Designing a minibinder against a TetR/AcrR family repressor

A histidine sits in the middle of this binding site, with an alanine and a tyrosine on the same helix and several positively charged side chains around them. The target is the TetR/AcrR family transcriptional repressor of the nem operon from Alphaproteobacteria, and the binder is a helical protein of 64 residues. All structures here are predicted, and every change in binding is computed from them rather than measured.

Target sequence: MTDEIRGKAAEILDAAERRIRCGGFDSVSFRDLAADVGIKSASVHYHFPQKANLGEAVVERYGERFIAALGDPDDPKESAKTRIKRLCEAYRISTLDQGMICLCSVLGSATLELPPQVSRAVVRFFHRLMEWTDRALEDADGVTSALGPPSAGHIIASLQGTVILALTLEKPSLFAETQERLLRDLA

Starting binder: NKELKKAIKEFKQAQRIIKRIAKILDKFPDKNDPEYKENKDDAKFLAEEMKEIAKEIVKLLKEL

Computed backbone of the complex, before any changes:
């Protein structure tokens, strides 16, 4: 199922991801991608016939890589705390360390402007991420908090929001503080 | 001669893509649609690429 994207298609998708993460979906043109990669725009159109095809491919590739970095949500040798720590680390590596917010946060903020094909890919990403996080939390006991462990939605919203703040304010310590708070509630 | 064959292939590829875009443009009911304009701009840029490839083909033929 997971086809490895190679060669010029991969270079085109890498360039598109950076442009979308910096300027949104509307900022991407096939002309600019062709220049980024050093190829004819006809070759970009060959790999991705329309912009919606490109957008979907960028999101799917980003999501596959992100979820793969999370590893197994069900390893019986790991605690929920260990799994959520790995989720936090994946966020830090893919966003804070790169100086860009999550691709799917950029696209999610503009859902009404996206081609439906791209919107659906973003929805699929968040469903997969929520499902992974729900699985990672199944063994969690709320013994450290009267309210129980934080929900998947709370965790993901906190990480996405704190990345925006940390980058905007140039205070990476805000991310570390959010991570510490989330992990404290997991016993 | 390999360069000439490559240039001809690139020209034909751009032509096929412009034909596809032209069919897409024909299906838009409203030419003010931003997607119509974006596709039209793409086709115009591809046409400019074909002009440059044609110049390269002329140059390569002169070198034969």
């Amino acid at each position: 199922m997971t086809d490895e994207i190679r060669g010029k298609a991969a270079e085109i998708l890498d360039a598109a991801e950076r442009r979308i993460r910096c300027g949104g979906f509307d900022s991407v043109s096939f002309r600019d991608l062709a220049a980024d990669v050093g190829i004819k725009s006809a070759s970009v159109h060959y790999h991705f016939p329309q912009k919606a095809n490109l957008g979907e491919a960028v999101v799917e590739r980003y999501g596959e890589r992100f979820i793969a970095a999370l590893g197994d949500p069900d390893d019986p040798k790991e605690s929920a705390k260990t799994r959520i720590k790995r989720l936090c680390e994946a966020y830090r590596i893919s966003t804070l360390d790169q100086g860009m917010i999550c691709l799917c946060s950029v696209l999610g903020s503009a859902t009404l402007e996206l081609p439906p094909q791209v919107s659906r890919a973003v929805v699929r990403f968040f469903h997969r991420l929520m499902e992974w996080t729900d699985r990672a939390l199944e063994d969690a006991d709320g013994v450290t908090s009267a309210l129980g462990p934080p929900s998947a939605g709370h965790i993901i919203a906190s990480l996405q929001g704190t990345v925006i703040l940390a980058l905007t304010l140039e205070k990476p310590s805000l991310f570390a503080e959010t991570q510490e708070r989330l992990l404290r509630d997991l016993a | 001669n390999k360069e000439l064959k490559k240039a001809i292939k690139e020209f034909k590829q751009a032509q096929r893509i412009i034909k596809r875009i032209a069919k897409i443009l024909d299906k838009f009911p409203d030419k003010n649609d931003p997607e119509y304009k974006e596709n039209k701009d793409d086709a115009k840029f591809l046409a400019e690429e074909m002009k440059e490839i044609a110049k390269e083909i002329v140059k390569l033929l002169k070198e034969l």

That histidine is target H45, touched by binder I17 from helix 1 and by D42 and L46 from helix 2. Binder Q13 lies against target A42 and Y46, binder E49 hydrogen-bonds to target S41 and A42, and binder E38 forms a salt bridge with target K51. Mutations are always in the binder. Each mutant is made from, and compared with, the best design so far, called the template.

1. D42->E with E49->Q sharply decreases predicted affinity. In the template, D42 touches target H45, while E49 rests against target K40 and hydrogen-bonds to the backbone of target S41 and A42. The mutant cannot be placed reliably on the target. Lengthening one acid could crowd the histidine, and neutralizing the other could weaken those hydrogen bonds, but the effects cannot be separated.

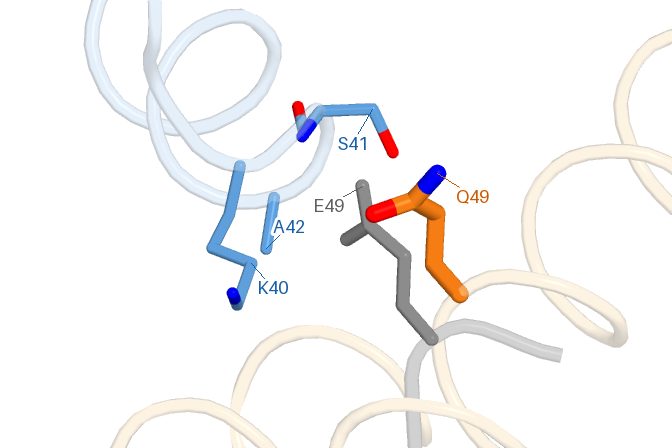
E49->Q laid onto the template's pose near target K40, S41 and A42, with the old side chain gray, the new one orange and target residues blue. Throughout, dashed lines are the polar contacts of just the one model drawn; the discussion ignores those that don't recur across predictions.

2. The mutant carrying D42->E and I53->L is expected to be a much weaker binder. The original residues touch target H45 and K40 respectively, and again no dependable arrangement emerges. Both mutants so far share glutamate at position 42, which hints that room beside the histidine is limited.

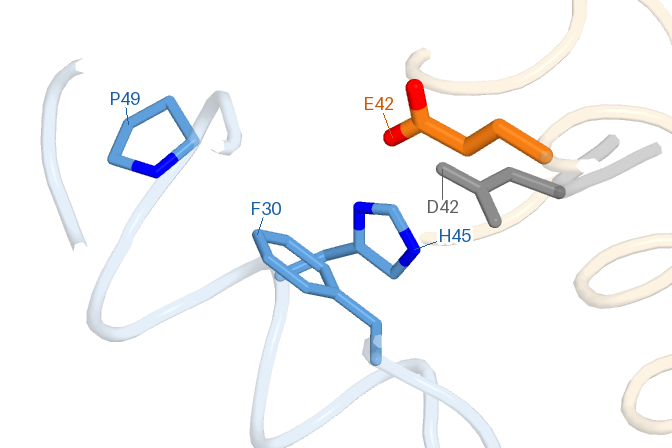
D42->E laid onto the template's pose, with target F30, H45 and P49.

3. With Q13->Y and L46->M, predicted affinity decreases steeply. Q13 and L46 both meet target A42, and also reach target Y46 and H45 respectively. The mutant's position is too uncertain to assign new contacts. A bulky ring or a longer chain may fit poorly where the helices approach a residue as small as alanine.

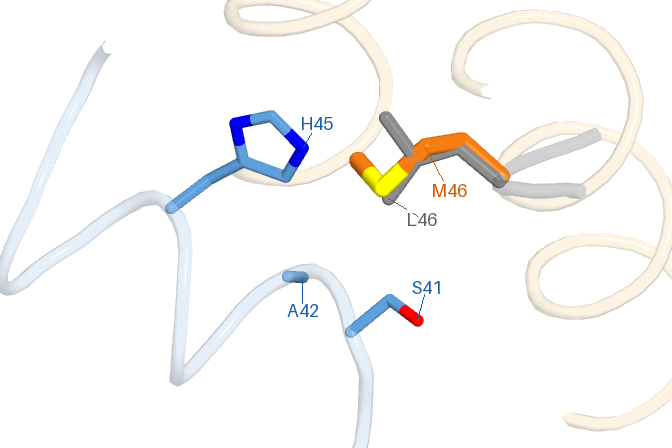
L46->M with target S41, A42 and H45.

4. E38->R plus I53->L leaves predicted affinity about the same, and the template stays. R38 gives up the salt bridge but still lies against target K51, and L53 keeps the contact with target K40. That salt bridge therefore looks dispensable. Leucine is tolerated at position 53 here, which adds to the suspicion of D42->E in mutant 2.

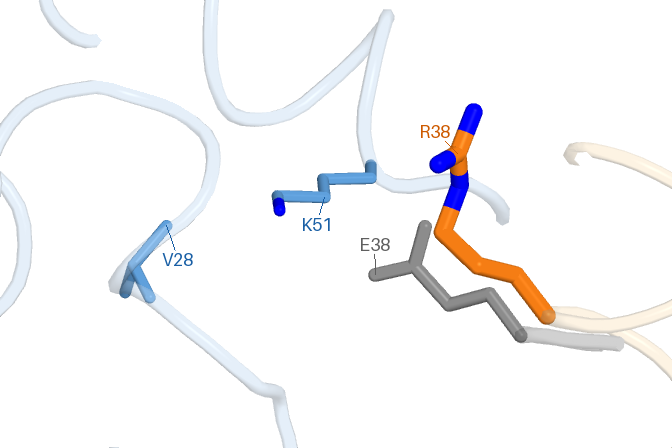
E38->R with target V28 and K51.

5. Combining A14->V, I17->E, I21->Q and L46->G brings a large decrease in predicted affinity. I17 and L46 normally cover target A42 and H45, with binder A14 and I21 at the fringe. The mutant yields no trustworthy complex. Glutamate probably puts a charge into nonpolar packing, while glycine removes a side chain and tends to destabilize a helix.

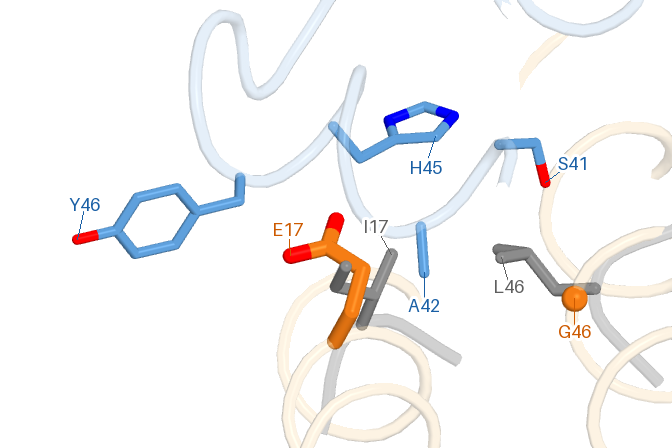
I17->E and L46->G with target S41, A42, H45 and Y46.

6. A far weaker binder is expected from I17->Y with E49->M. How this mutant would sit is unresolved. Methionine cannot reproduce the hydrogen bonds from E49 to target S41 and A42, and tyrosine may be too large for the space I17 fills beside target A42 and H45. Either change could account for the loss.

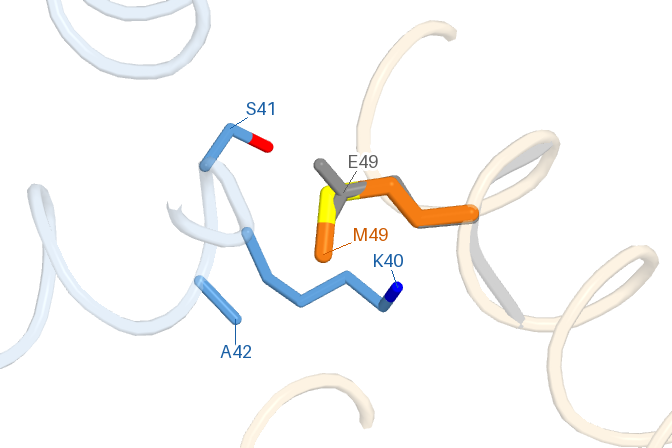
E49->M laid onto the template's pose, with target K40, S41 and A42.

7. Predicted affinity increases with K5->E and Q13->L, and this mutant becomes the template. Position 5 has no lasting contact with the target before or after. L13 meets target A42 and Y46, as glutamine does, but a nonpolar side chain plausibly suits a methyl group and an aromatic ring better. An indirect contribution from K5->E remains possible.

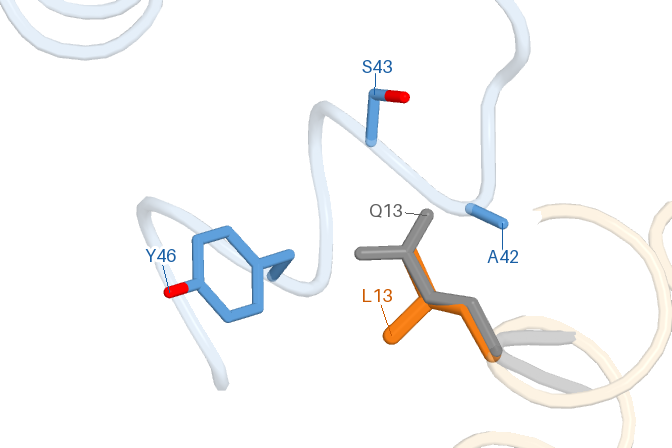
Q13->L with target A42, S43 and Y46.

8. P34->K with D42->N is expected to give a stronger binder, and both mutations are carried forward. Proline makes no stable contact, whereas K34 reaches from helix 2 to form a salt bridge with target D26. N42 still touches target H45, keeping aspartate's size without its charge. The gain may come from the new ion pair, from easier burial of a neutral group, or from both.

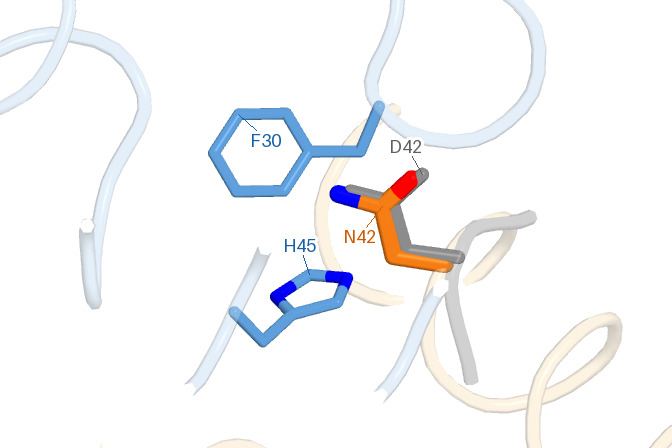
D42->N with target F30 and H45.

9. For E38->K with D41->A, predicted affinity decreases greatly. The salt bridge to target K51 gives way to two neighboring positive charges, and position 41 loses its glancing contact with target R31. Since mutant 4 tolerates arginine at position 38, charge reversal alone is an incomplete explanation. Removing both acids near these basic target residues may be what costs so much.

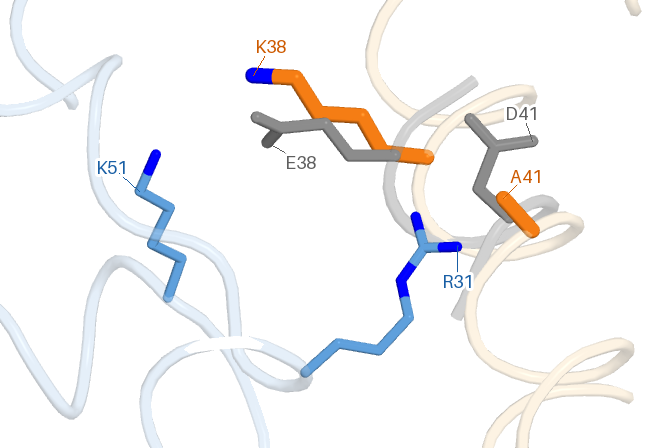
E38->K and D41->A with target R31 and K51.

10. R20->L and I21->A together decrease predicted affinity. In the template, R20 hydrogen-bonds to the backbone of target H45 and leans on target P49, while I21 grazes the histidine. Neither replacement stays in touch with the target. Binder I17 gains contact with target Y46, apparently too little to make up for the lost reach.

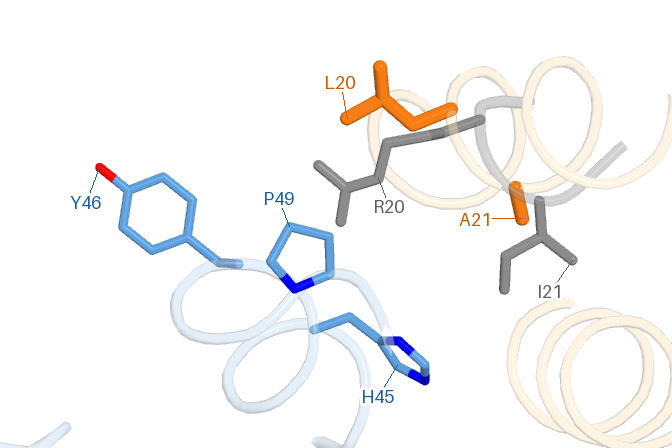
R20->L and I21->A with target H45, Y46 and P49.

11. Predicted affinity is essentially unchanged by F45->E with L61->I, so neither is kept. F45 lies against target R31 and S41, whereas glutamate touches only the arginine. Position 61 stays out of the interface. Binder L46 picks up contact with target S41, and E49 loses its hydrogen bond to that serine's side chain but keeps those to the backbone. The aromatic ring appears replaceable.

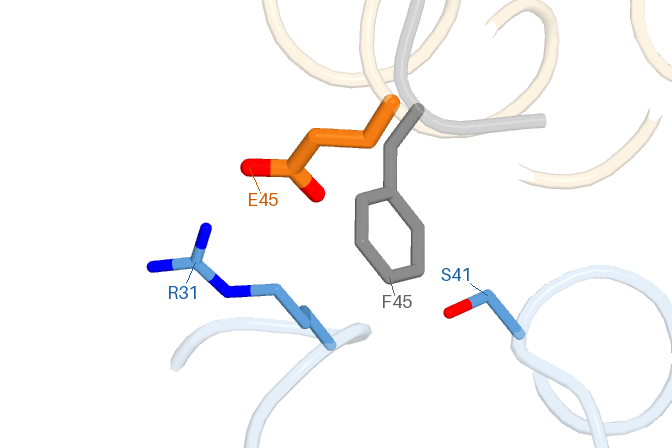
F45->E with target R31 and S41.

12. The mutant with A14->Q and E35->M is expected to bind much more weakly. Q14 presses against target A42, which alanine only brushes, and position 35 trades a faint contact with target Q50 for one with target P115. Meanwhile binder E49 loses its contact with target K40 and its hydrogen bonds to target S41, including the backbone one. A larger residue at position 14 may wedge this end of the interface open.

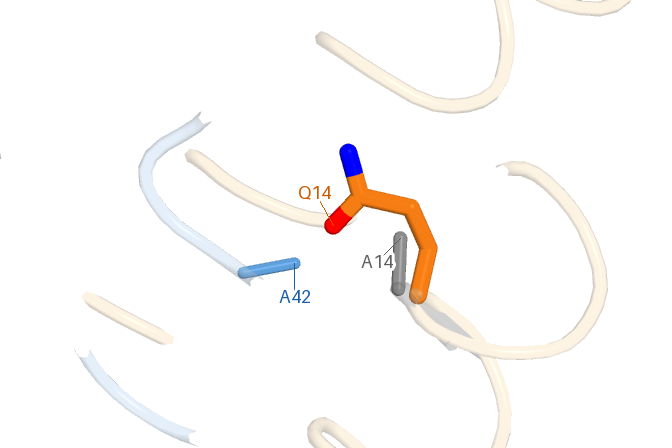
A14->Q with target A42.

13. L13->V, I21->L, E38->R and E49->D together cause a large decrease in predicted affinity. No credible binding geometry is found, so the fate of the template's contacts is unknown. Aspartate keeps the charge of E49 but may fall short of the backbone of target S41 and A42. Valine may likewise reach target Y46 less well than L13 does.

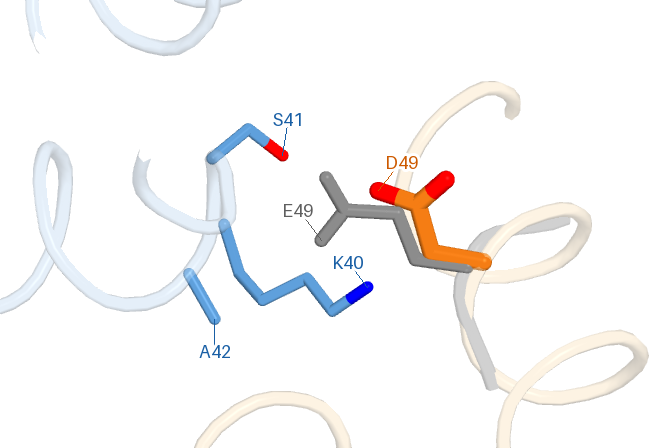
E49->D laid onto the template's pose, with target K40, S41 and A42.

14. A weaker binder is expected from L13->A with L46->V. A13 no longer reaches target A42 or Y46, and V46 keeps target A42 but loses target H45. Both replacements are still nonpolar, which suggests that this patch needs side-chain length as well as hydrophobicity.

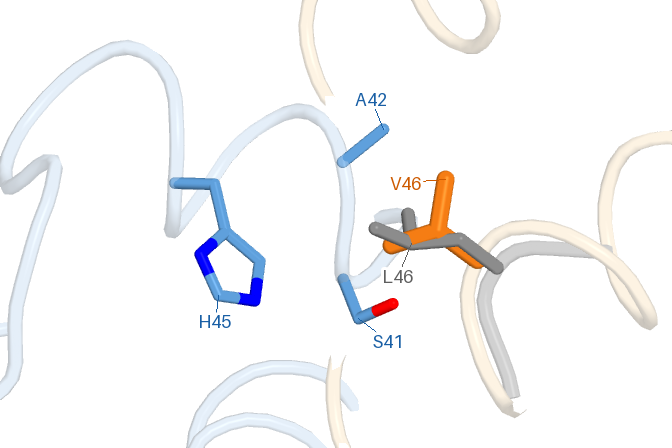
L46->V with target S41, A42 and H45.

15. I21->F plus M50->R increases predicted affinity and gives the next template. Where isoleucine only skims target H45, phenylalanine settles against it, plausibly because a ring offers the histidine a broader surface. Position 50 makes no persistent contact in either form. Elsewhere, binder D41 gains a salt bridge with target R31, which may also help, although binder E38 comes near the similarly charged target D26.

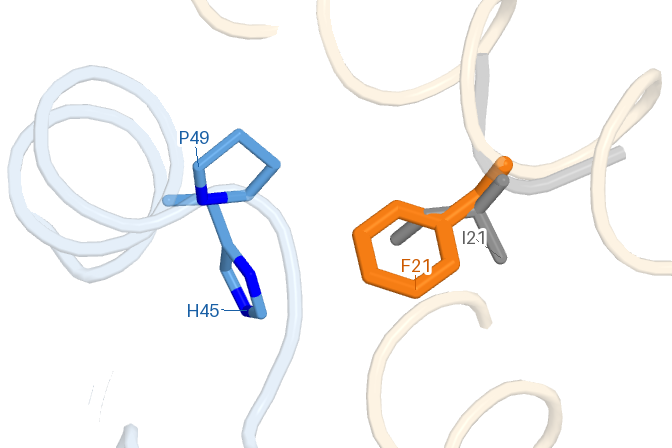
I21->F with target H45 and P49.

16. With K9->R, A14->S, F21->M and A47->L, the mutant is expected to be a stronger binder and replaces the template. The mutated residues' own contacts do not explain this: positions 9 and 47 stay off the target, S14 still only brushes target A42, and M21 swaps firm contact with target H45 for light contact with it and target P49. A small shift of the binder may be responsible. Binder E35, E38 and N39 gain packing against target P115, K51 and Q50 respectively, and E38 leaves target D26, though L13 loses target A42.

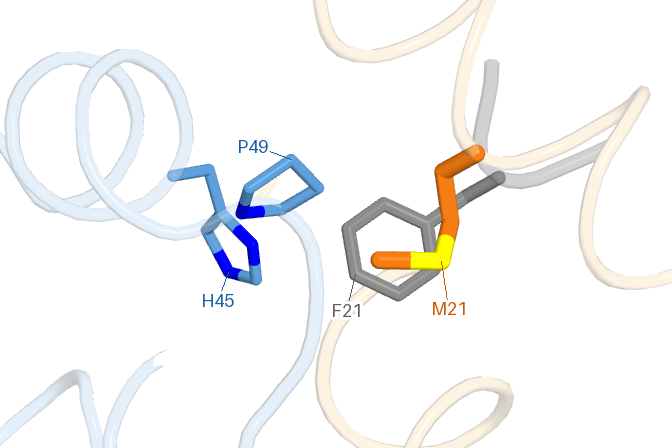
F21->M with target H45 and P49.

17. Predicted affinity decreases sharply with E10->W and I24->Y. Tryptophan spreads over target K40, A42 and S43, where glutamate meets only the lysine, and Y24 keeps the contact with target Q50. Binder M21 closes on target H45. However, K34 loses a salt bridge that the template makes with target E113, and binder E35 and N39 lose their packing against target P115 and Q50. The added bulk may tilt helix 2 away from that edge.

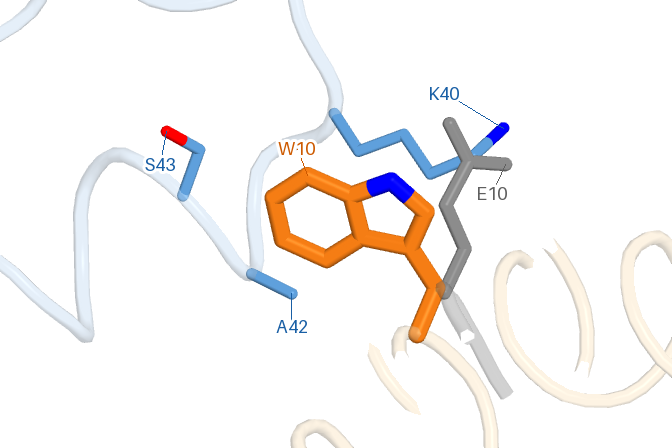
E10->W with target K40, A42 and S43.

18. N39->Q with F45->E is expected to give a weaker binder. N39 nestles against target Q50 and hydrogen-bonds to it, whereas the longer glutamine bonds to the backbone of target P49. E45 forms a salt bridge with target R31 but leaves target S41. Helix 1 gains contacts, yet binder K34 loses target E113 and binder L46 loses target H45. Mutant 11 tolerates F45->E, so N39->Q is the likelier cause, although the templates differ.

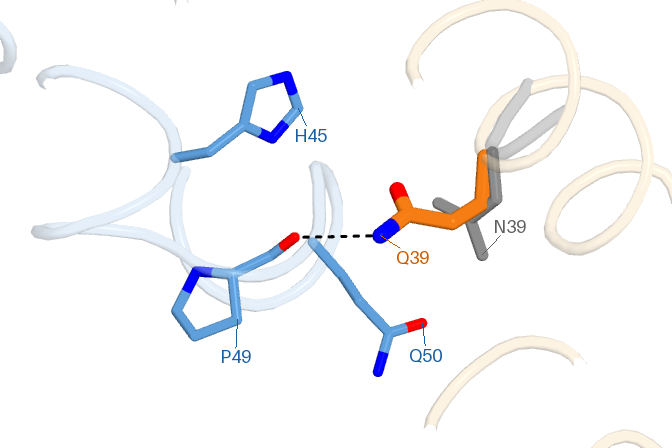
N39->Q with target H45, P49 and Q50.

The best design is mutant 16, which is expected to be a far stronger binder than the starting design. It carries K5->E, K9->R, Q13->L, A14->S, I21->M, P34->K, D42->N, A47->L and M50->R.

Final binder: NKELEKAIREFKLSQRIIKRMAKILDKFPDKNDKEYKENKDNAKFLLEERKEIAKEIVKLLKEL

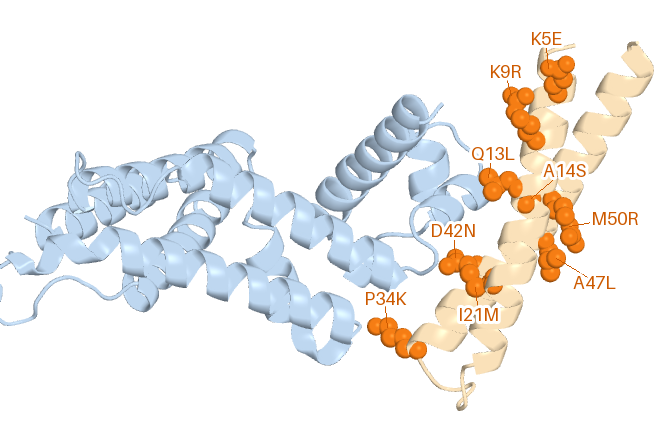
The whole final complex, with the target pale blue, the binder pale orange and side chains that differ from the start as orange spheres.

What does this target want from a binder? Because the mutations come in groups, the preferences at single positions are inferences. At the center, the predictions favor medium-sized nonpolar side chains, binder L13, I17 and L46, over target A42, H45 and Y46. They also favor a small residue at position 14, a compact neutral asparagine at 42, and methionine or phenylalanine at 21.

Around that center, the predictions favor polar side chains of matching reach: binder E49 for the backbone of target S41 and A42, R20 for the backbone of target H45, N39 for target Q50, and K34 for target D26 and E113. Binder positions 38, 45 and 53 allow some variation. The changes to avoid, on these predictions, are replacing E49, lengthening residue 39 or 42, trimming the central leucines, removing the acids at 38 and 41 together, and adding large aromatic rings at 10, 13, 17 or 24.